# A nanobody against a PepSY domain protein from Microbulbifer

A tryptophan, the only one in the target's sequence, sits on a strand at the site this nanobody covers. Around it, strands carrying valines and acidic side chains adjoin a helix bearing leucines and a glutamate. The target is a PepSY domain-containing protein from Microbulbifer, possibly just one domain of it. All structures and outcomes described here come from computation, and none has been measured in an experiment.

Target sequence: MKPINKLILATIAATAIHPAIADEKPPPGAMALSTVLTKLEQQGFTPIVEVDLDKGRWKVEAYKGDQKHELEVDPNSAEILSDKPDS

Starting nanobody: QVQLQESGGGLVQAGGSLRLSCAASGGTSSLLAMAWFRQAPGKAREFAAGINLVLGITDYEDSVKGRFTISRDNAKNTMYLQMNSLKPEDTAVYYCAASTAIKLPIRDIEDKINYWGKGTQVTVSS

Predicted starting complex, target first:
């Protein structure tokens, strides 16, 4: 049981707790990851160097210009929810 | 939970060929990359070949380029490594590996591997 994810209680897709990797899927209705990555590249994030799924969001490391960024991206809409420069 | 089972290893003469198979089962829809690693006796495990399951991109360790070909059959959830022109230095245990992440270049994927097979021995005699 998880809990503690303070404000993320909204992840109602009540995933049963099983060995970790089987539970790390995009939400139902998510667009294809290839489409998400294409949309990021169209916004200037290239090359994309790492992608993980974390807590229902894509975590993407990619360059914009010479700066590496760490992005959190909504799998359903491809909206960038967080964008931080990465050292 | 993903399980990986390798097959196809064995003893072959130098210059010969082998095809390795890795059958994946369990929750395989979360996999984004797969790879073959190898470990020769007394050496560290090293990347041999990998494939990005989302973009279809492949990568190979330099000493196997042109001789090894990685591929997959999505219907069978099976990855293959065709090994041609084998050399004694290709002797190793070959491990199938799978990841729920993408990393580029693919040869840097090892720290993101979530699942490892038990390995299959390939022995190339002179």
């Amino acid at each position: 049981m998880k809990p503690i994810n303070k404000l993320i209680l909204a992840t109602i897709a009540a995933t049963a707790i099983h060995p970790a990797i089987a539970d790390e899927k995009p939400p139902p209705g998510a667009m294809a990851l290839s489409t998400v990555l294409t949309k990021l590249e169209q916004q200037g994030f290239t090359p994309i160097v790492e992608v993980d799924l974390d807590k229902g969001r894509w975590k993407v490391e990619a360059y914009k210009g010479d700066q590496k960024h760490e992005l959190e991206v909504d799998p359903n809409s491809a909206e960038i929810l967080s964008d931080k420069p990465d050292s | 939970q993903v399980q990986l089972q390798e097959s196809g290893g064995g003893l072959v003469q130098a210059g010969g060929s082998l095809r390795l198979s890795c059958a994946a089962s369990g929750g395989t829809s979360s996999l984004l990359a797969m790879a073959w690693f190898r470990q020769a006796p007394g050496k560290a495990r090293e990347f041999a070949a990998g494939i990005n399951l989302v973009l279809g991109i492949t990568d190979y360790e330099d000493s196997v380029k042109g001789r090894f070909t990685i591929s997959r059959d999505n219907a069978k959830n099976t990855m293959y490594l065709q090994m041609n022109s084998l050399k004694p230095e290709d002797t190793a245990v070959y491990y199938c590996a799978a990841s729920t992440a993408i990393k580029l270049p693919i040869r840097d994927i090892e720290d993101k591997i979530n699942y490892w097979g038990k390995g299959t021995q390939v022995t190339v005699s002179s």

Residues are numbered sequentially along each chain, not by an antibody scheme. In the starting model, the binder's Leu32, in CDR1, rests against that tryptophan, target Trp58, and against target Leu33. Binder Val54, in CDR2, lies on Leu33 and Ser34 of the helix. In CDR3, Ile102 and Leu104 form backbone hydrogen bonds with target Val51 and Val49 respectively, while Lys112 forms salt bridges with target Glu50 and Asp52.

Each mutant is built on, and compared with, the best design so far, called the parent. Substitutions always refer to the binder.

## The helix and the neighboring strand

The first mutant combines V54T in CDR2 with I102V in CDR3, and its predicted affinity is far lower. No reliable pose emerges, so there are no new contacts to inspect. Threonine puts a hydroxyl where Val54 offered a methyl group to target Leu33 and Ser34, and valine shortens the side chain that covered target Val51. Both could erode nonpolar packing, but their effects cannot be separated. The starting design remains the parent.

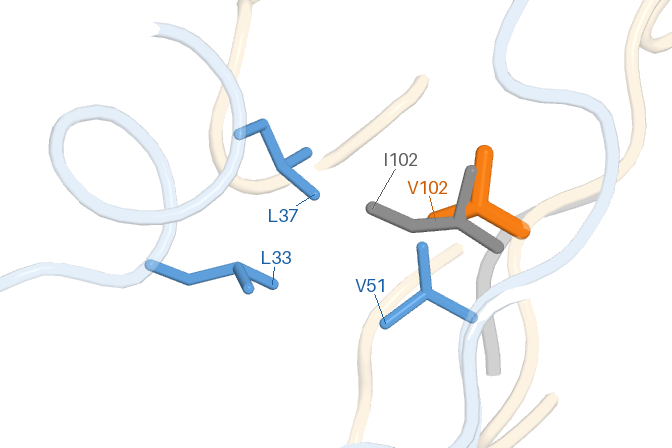
The I102V substitution beside target Leu33, Leu37 and Val51, with the old side chain in gray, the new one in orange and target residues in blue. Here and below, any dashes link polar atoms that lie close in one sampled model; the description keeps to bonds found in a majority of the models.

With L55R, in CDR2, the modelled interaction gets much stronger. Leu55 had no consistent partner, whereas arginine lies against target Leu37 and forms a salt bridge with Glu41. Its hydrocarbon stem and charged tip suit a helix that presents a nonpolar and an acidic residue one turn apart, which probably explains the gain. The binder also repositions: Leu104 now packs against target Val49, and Lys112 gives up its packing on Glu50. This mutant becomes the parent.

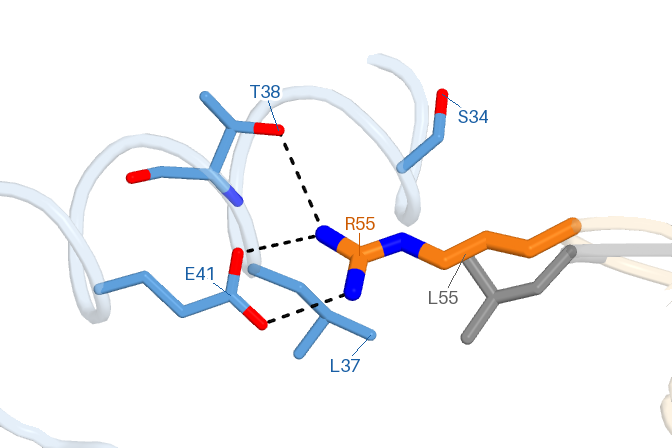
L55R with target Ser34, Leu37, Thr38 and Glu41.

K103L, in CDR3, leaves predicted affinity essentially unchanged. Lys103 only grazed target Val49 and Glu50, and leucine settles against Glu50 as the pose adjusts. The lysine's charge seems to contribute little in this parent, and the added packing brings no net benefit. Lys103 is kept.

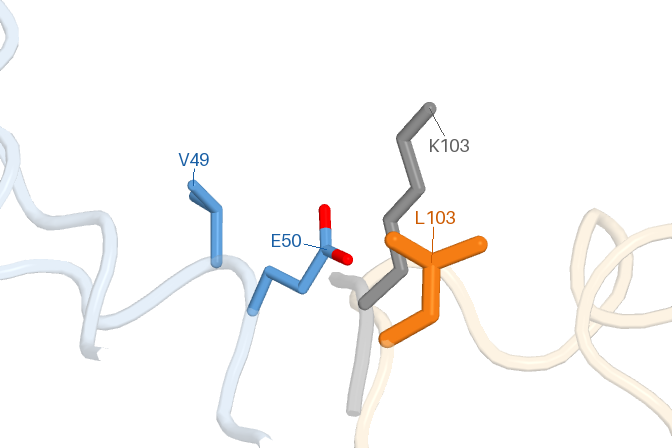
K103L next to target Val49 and Glu50.

## The tryptophan patch and the strand backbone

The CDR1 pair G27R and L32E is strongly disfavored by the calculation. The model finds no convincing placement for this binder. Gly27 had no lasting contact with the target, but Leu32 covered target Leu33 and Trp58. Burying a carboxylate against those side chains would cost it its hydration, making L32E the likelier cause, although replacing a flexible glycine could also disturb the loop. Neither substitution is retained.

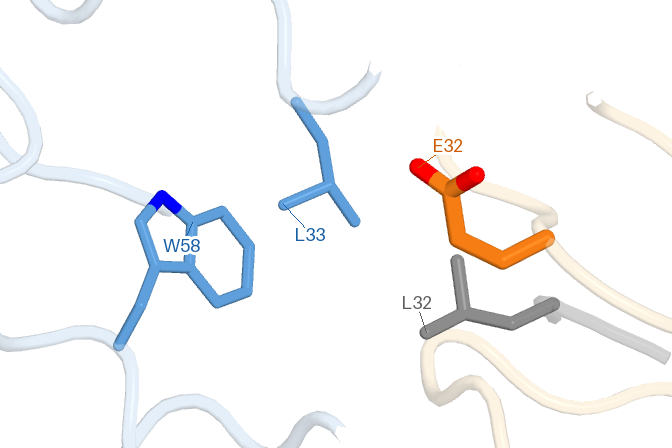
L32E beside target Leu33 and Trp58.

A mutant carrying I102P and L104F in CDR3 is predicted to bind far worse. Again, no dependable pose is obtained. In the parent, these positions pair their backbones with target Val51 and Val49 and pack against the same residues. Proline has no amide hydrogen to donate and restricts the backbone's shape, so it plausibly breaks this pairing, though the phenylalanine's part is not isolated here. The parent stands.

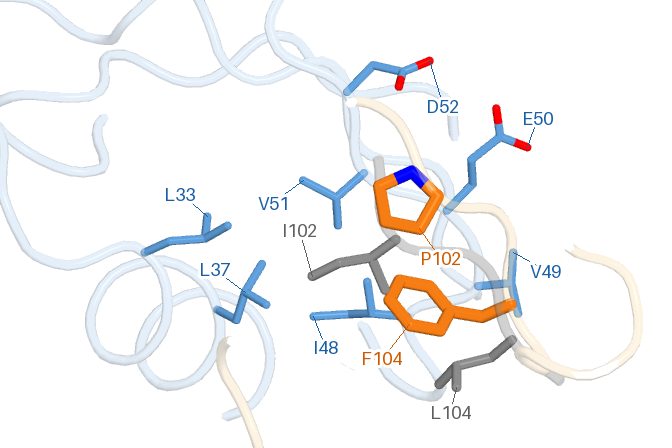
I102P and L104F, with the mutant overlaid on the parent's pose, beside target Leu33, Leu37 and Ile48 through Asp52.

L104E together with Y115N, both in CDR3, scores about level with the parent. Glu104 preserves the backbone hydrogen bond and the packing that leucine made with target Val49. Backbone pairing can survive a large change in side-chain chemistry, which may be why a charge is tolerated here. Asn115 loses the tyrosine's hydrogen bond to target Asp23 with no evident net cost. The pair is not carried forward.

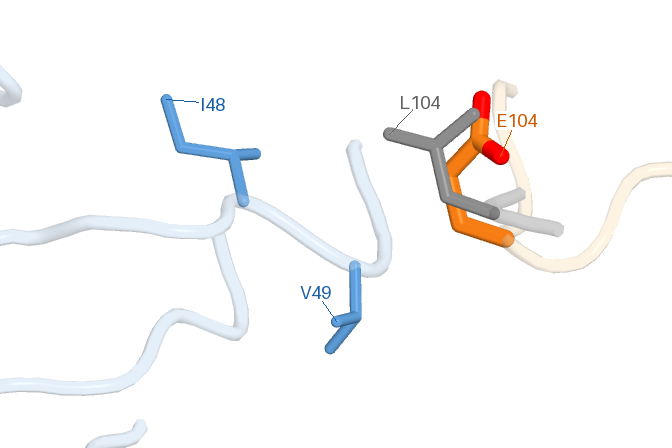
L104E alongside target Ile48 and Val49.

Predicted affinity is higher with A101S and I102W in CDR3. Ala101 merely brushed target Val51 and Asp52, while serine's hydroxyl forms a hydrogen bond with Asp52. Trp102 keeps the backbone bond and packing with Val51 and extends to target Leu37 and Ile48. Elsewhere, binder Lys103 gains packing against Glu50, and Leu104 loses its packing against Val49. Either the new polar contact or the wider nonpolar coverage could account for the improvement. Both substitutions enter the new parent.

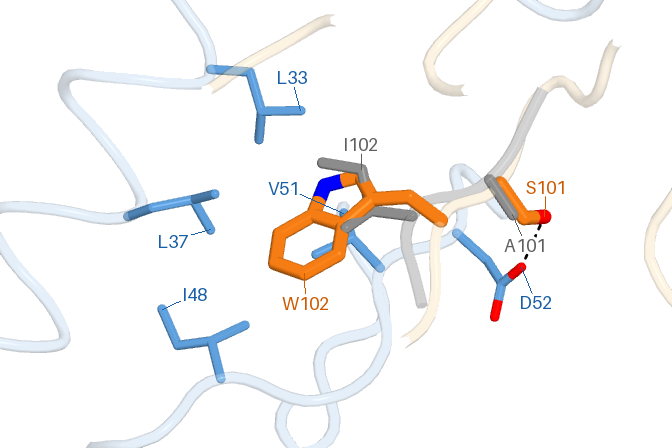
A101S and I102W among target Leu33, Leu37, Ile48, Val51 and Asp52.

## The tryptophan patch and the rim of the site

The mutant with L32F in CDR1 and Y115T in CDR3 is markedly inferior by the score. In this parent, Leu32 packs only against target Leu33. Phenylalanine reaches Trp58 as well, but the binder moves, and Thr115 lacks the tyrosine's hydrogen bond to target Asp23. Since the earlier mutant containing Y115N lost that bond without a net penalty, suspicion falls on the rigid ring at position 32, which may fit poorly despite touching more of the target. Both substitutions are dropped.

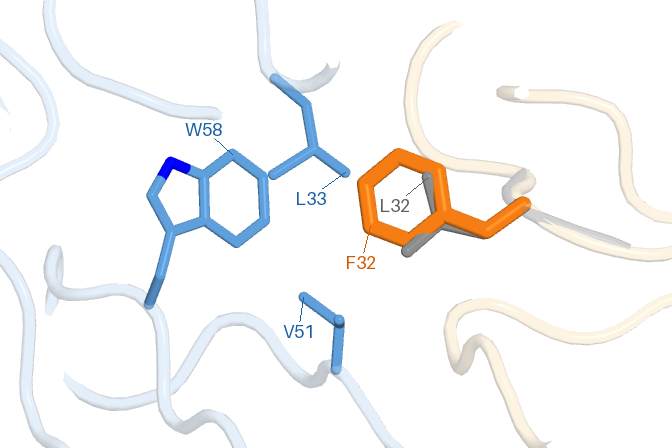
L32F near target Leu33, Val51 and Trp58, with the parent overlaid on the new pose.

T100K, in CDR3, is neither favored nor disfavored by the calculation. Threonine made only glancing contact with target Asp23, and lysine does the same with Glu24. The pose shifts and binder Arg55 picks up packing against target Leu37, but Lys100 forms no salt bridge. Simply placing a positive charge near acidic residues appears insufficient, and Thr100 stays.

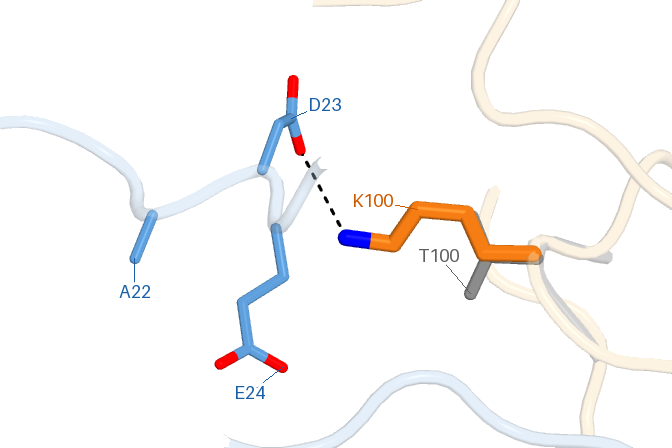
T100K near target Ala22, Asp23 and Glu24.

When L31I and A33Q are introduced in CDR1, the modelled interaction gets weaker. Neither position holds a steady contact with the target before or after, and the only loss is the packing of binder Lys103 against target Glu50. The contacts do not really explain this result, although an indirect effect on loop shape is possible. The parent is unchanged.

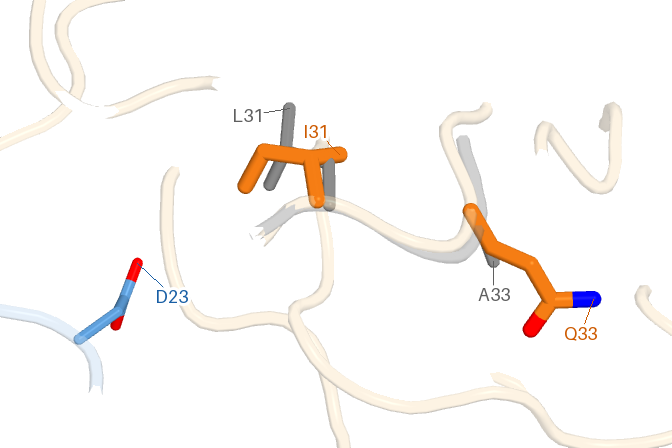
L31I and A33Q, shown with target Asp23.

## CDR3 along the strand and its flanking loops

Combining W102I with R107S in CDR3 makes no appreciable difference to predicted affinity. Back as isoleucine, position 102 no longer reaches target Leu37 or Ile48 but retains its backbone bond and packing with Val51. The binder resettles, and Leu104 regains its packing against Val49. Position 107 has no steady target contact as either residue. The tryptophan's extra reach thus looks dispensable, which hints that Ser101 mattered in the earlier gain. The parent keeps Trp102 and Arg107.

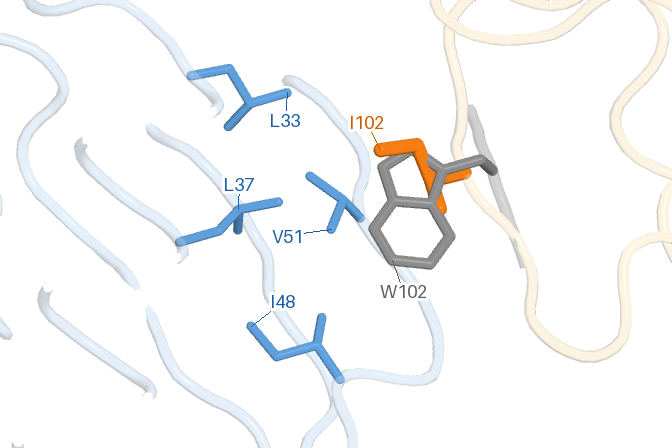
W102I with target Leu33, Leu37, Ile48 and Val51.

The calculation disfavors V54P in CDR2 paired with S101I in CDR3. Pro54 still touches target Leu33 but loses Ser34. Ile101 packs against target Glu50 and Asp52 but cannot supply serine's hydrogen bond to Asp52. In the altered pose, binder Lys112 loses its salt bridges to these acids, while Lys103 trades packing for a salt bridge with Glu50 and Arg55 gains packing on Leu37. A nonpolar group crowding the carboxylates is a reasonable explanation, though the proline may share the blame. Neither is adopted.

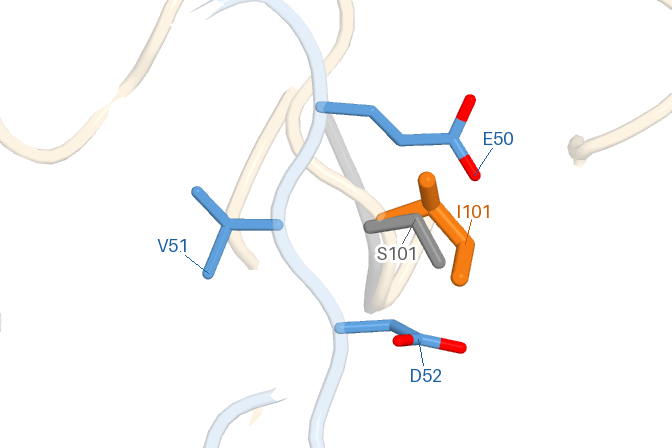
S101I beside target Glu50, Val51 and Asp52, with the parent overlaid on the new pose.

A33Q in CDR1 with W102I in CDR3 is predicted to bind better. Gln33, like the alanine, has no steady target contact. Ile102 gives up target Leu37 and Ile48 while holding its backbone bond and packing with Val51. The pose changes, and binder Tyr115 loses its hydrogen bond to target Asp23. These contacts offer no clear reason for the gain. Each substitution has appeared before with a different partner and without benefit, so their effects may depend on context. This mutant becomes the parent.

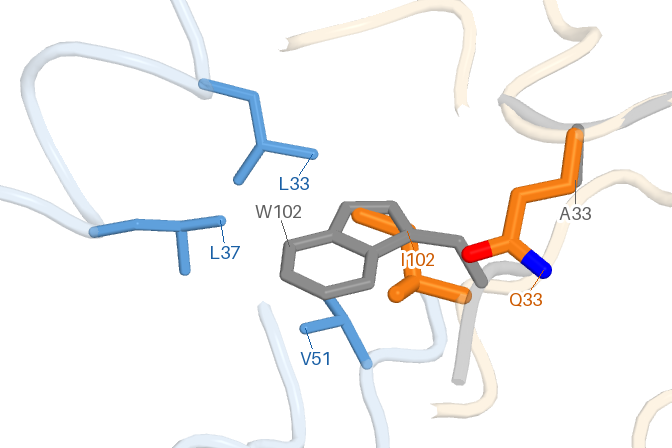
A33Q and W102I with target Leu33, Leu37 and Val51, the previous parent overlaid on the new pose.

After Y115F in CDR3, predicted affinity stays about where it was. The pose moves, but neither residue engages the target consistently. Removing the hydroxyl probably costs little because it has no steady target partner in this parent. Tyr115 is retained.

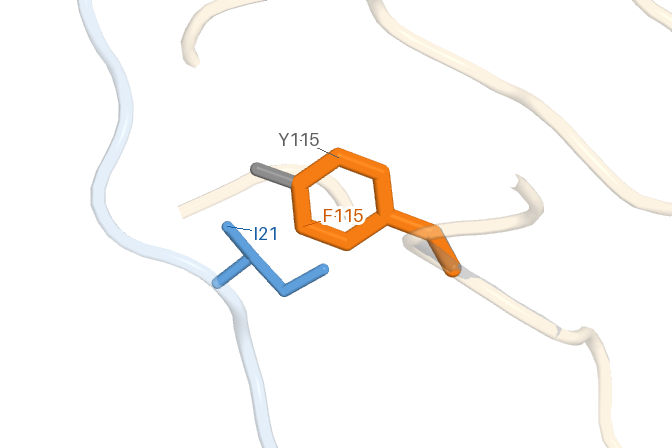
Y115F near target Ile21, with the parent overlaid on the new pose.

On its own, L104F in CDR3 is predicted to bind about as well as the parent. Phenylalanine keeps the backbone bond with target Val49 but loses leucine's packing there, and binder Tyr115 recovers its hydrogen bond to Asp23. As with glutamate, the backbone seems to matter more than the side chain. This also points to proline as the main problem in the I102P and L104F mutant, although that had a different parent. Leu104 stays.

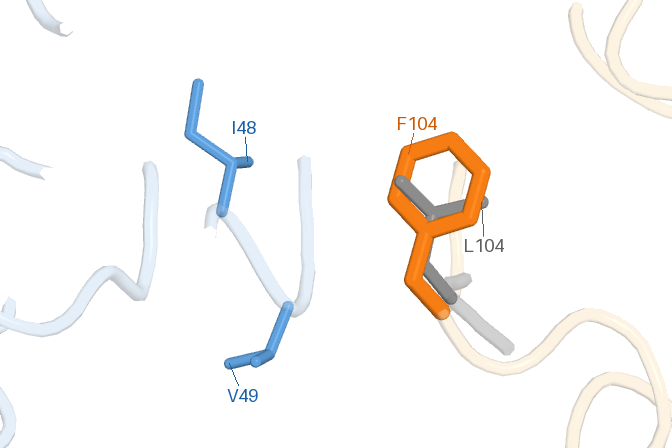
L104F next to target Ile48 and Val49.

V54G in CDR2 and Y115E in CDR3 make the modelled interaction much weaker. Glycine has no side chain to replace valine's packing against target Leu33 and Ser34, and the pose shifts. Position 115 lacks a steady contact either way. Lost helix packing is the most direct explanation, though an added negative charge near an acidic target could contribute. The parent is kept.

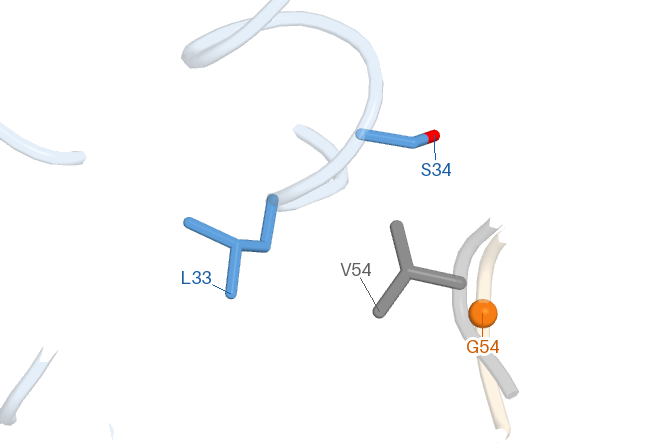
V54G beside target Leu33 and Ser34.

## The whole interface

The best design overall is the parent formed by the A33Q and W102I mutant. It differs from the start by A33Q, L55R and A101S, with position 102 back at isoleucine. Its predicted affinity is far higher than the starting design's, and its interface is modelled with confidence.

Final nanobody: QVQLQESGGGLVQAGGSLRLSCAASGGTSSLLQMAWFRQAPGKAREFAAGINLVRGITDYEDSVKGRFTISRDNAKNTMYLQMNSLKPEDTAVYYCAASTSIKLPIRDIEDKINYWGKGTQVTVSS

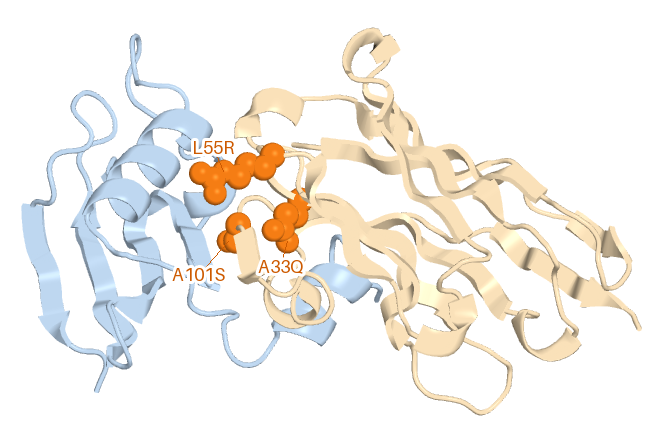
The final complex, with the target in pale blue, the binder in pale orange and side chains that differ from the start as orange spheres.

On the helix, the predictions favor a long, positively charged side chain at binder position 55. Arginine there gives the clearest gain from a single substitution, and in the final model it lies along target Leu37, hydrogen-bonds to Thr38 and forms a salt bridge with Glu41. Nearby, they favor moderately sized aliphatic residues: Val54 against target Leu33 and Ser34, and Leu32 against Leu33 and Trp58. Every mutant that replaces either one fares worse, although each also carries another substitution.

Along the strand, the predictions favor intact backbone pairing of binder positions 102 and 104 with target Val51 and Val49. Isoleucine or tryptophan supplies nonpolar packing at 102, while 104 tolerates varied side chains. The strand's acids are met by a small hydrogen-bond donor, Ser101, at Asp52, and by Lys112 at Glu50 and Asp52. Lys103 also pairs with Glu50 in the final model, though it was replaceable in an earlier parent.

The calculations suggest avoiding charge or an aromatic ring at 32, threonine, proline or glycine at 54, a bulky nonpolar group at 101, and proline or a shortened side chain at 102. These cautions all rest on paired substitutions, so they are less certain than the predicted preference for arginine facing Glu41.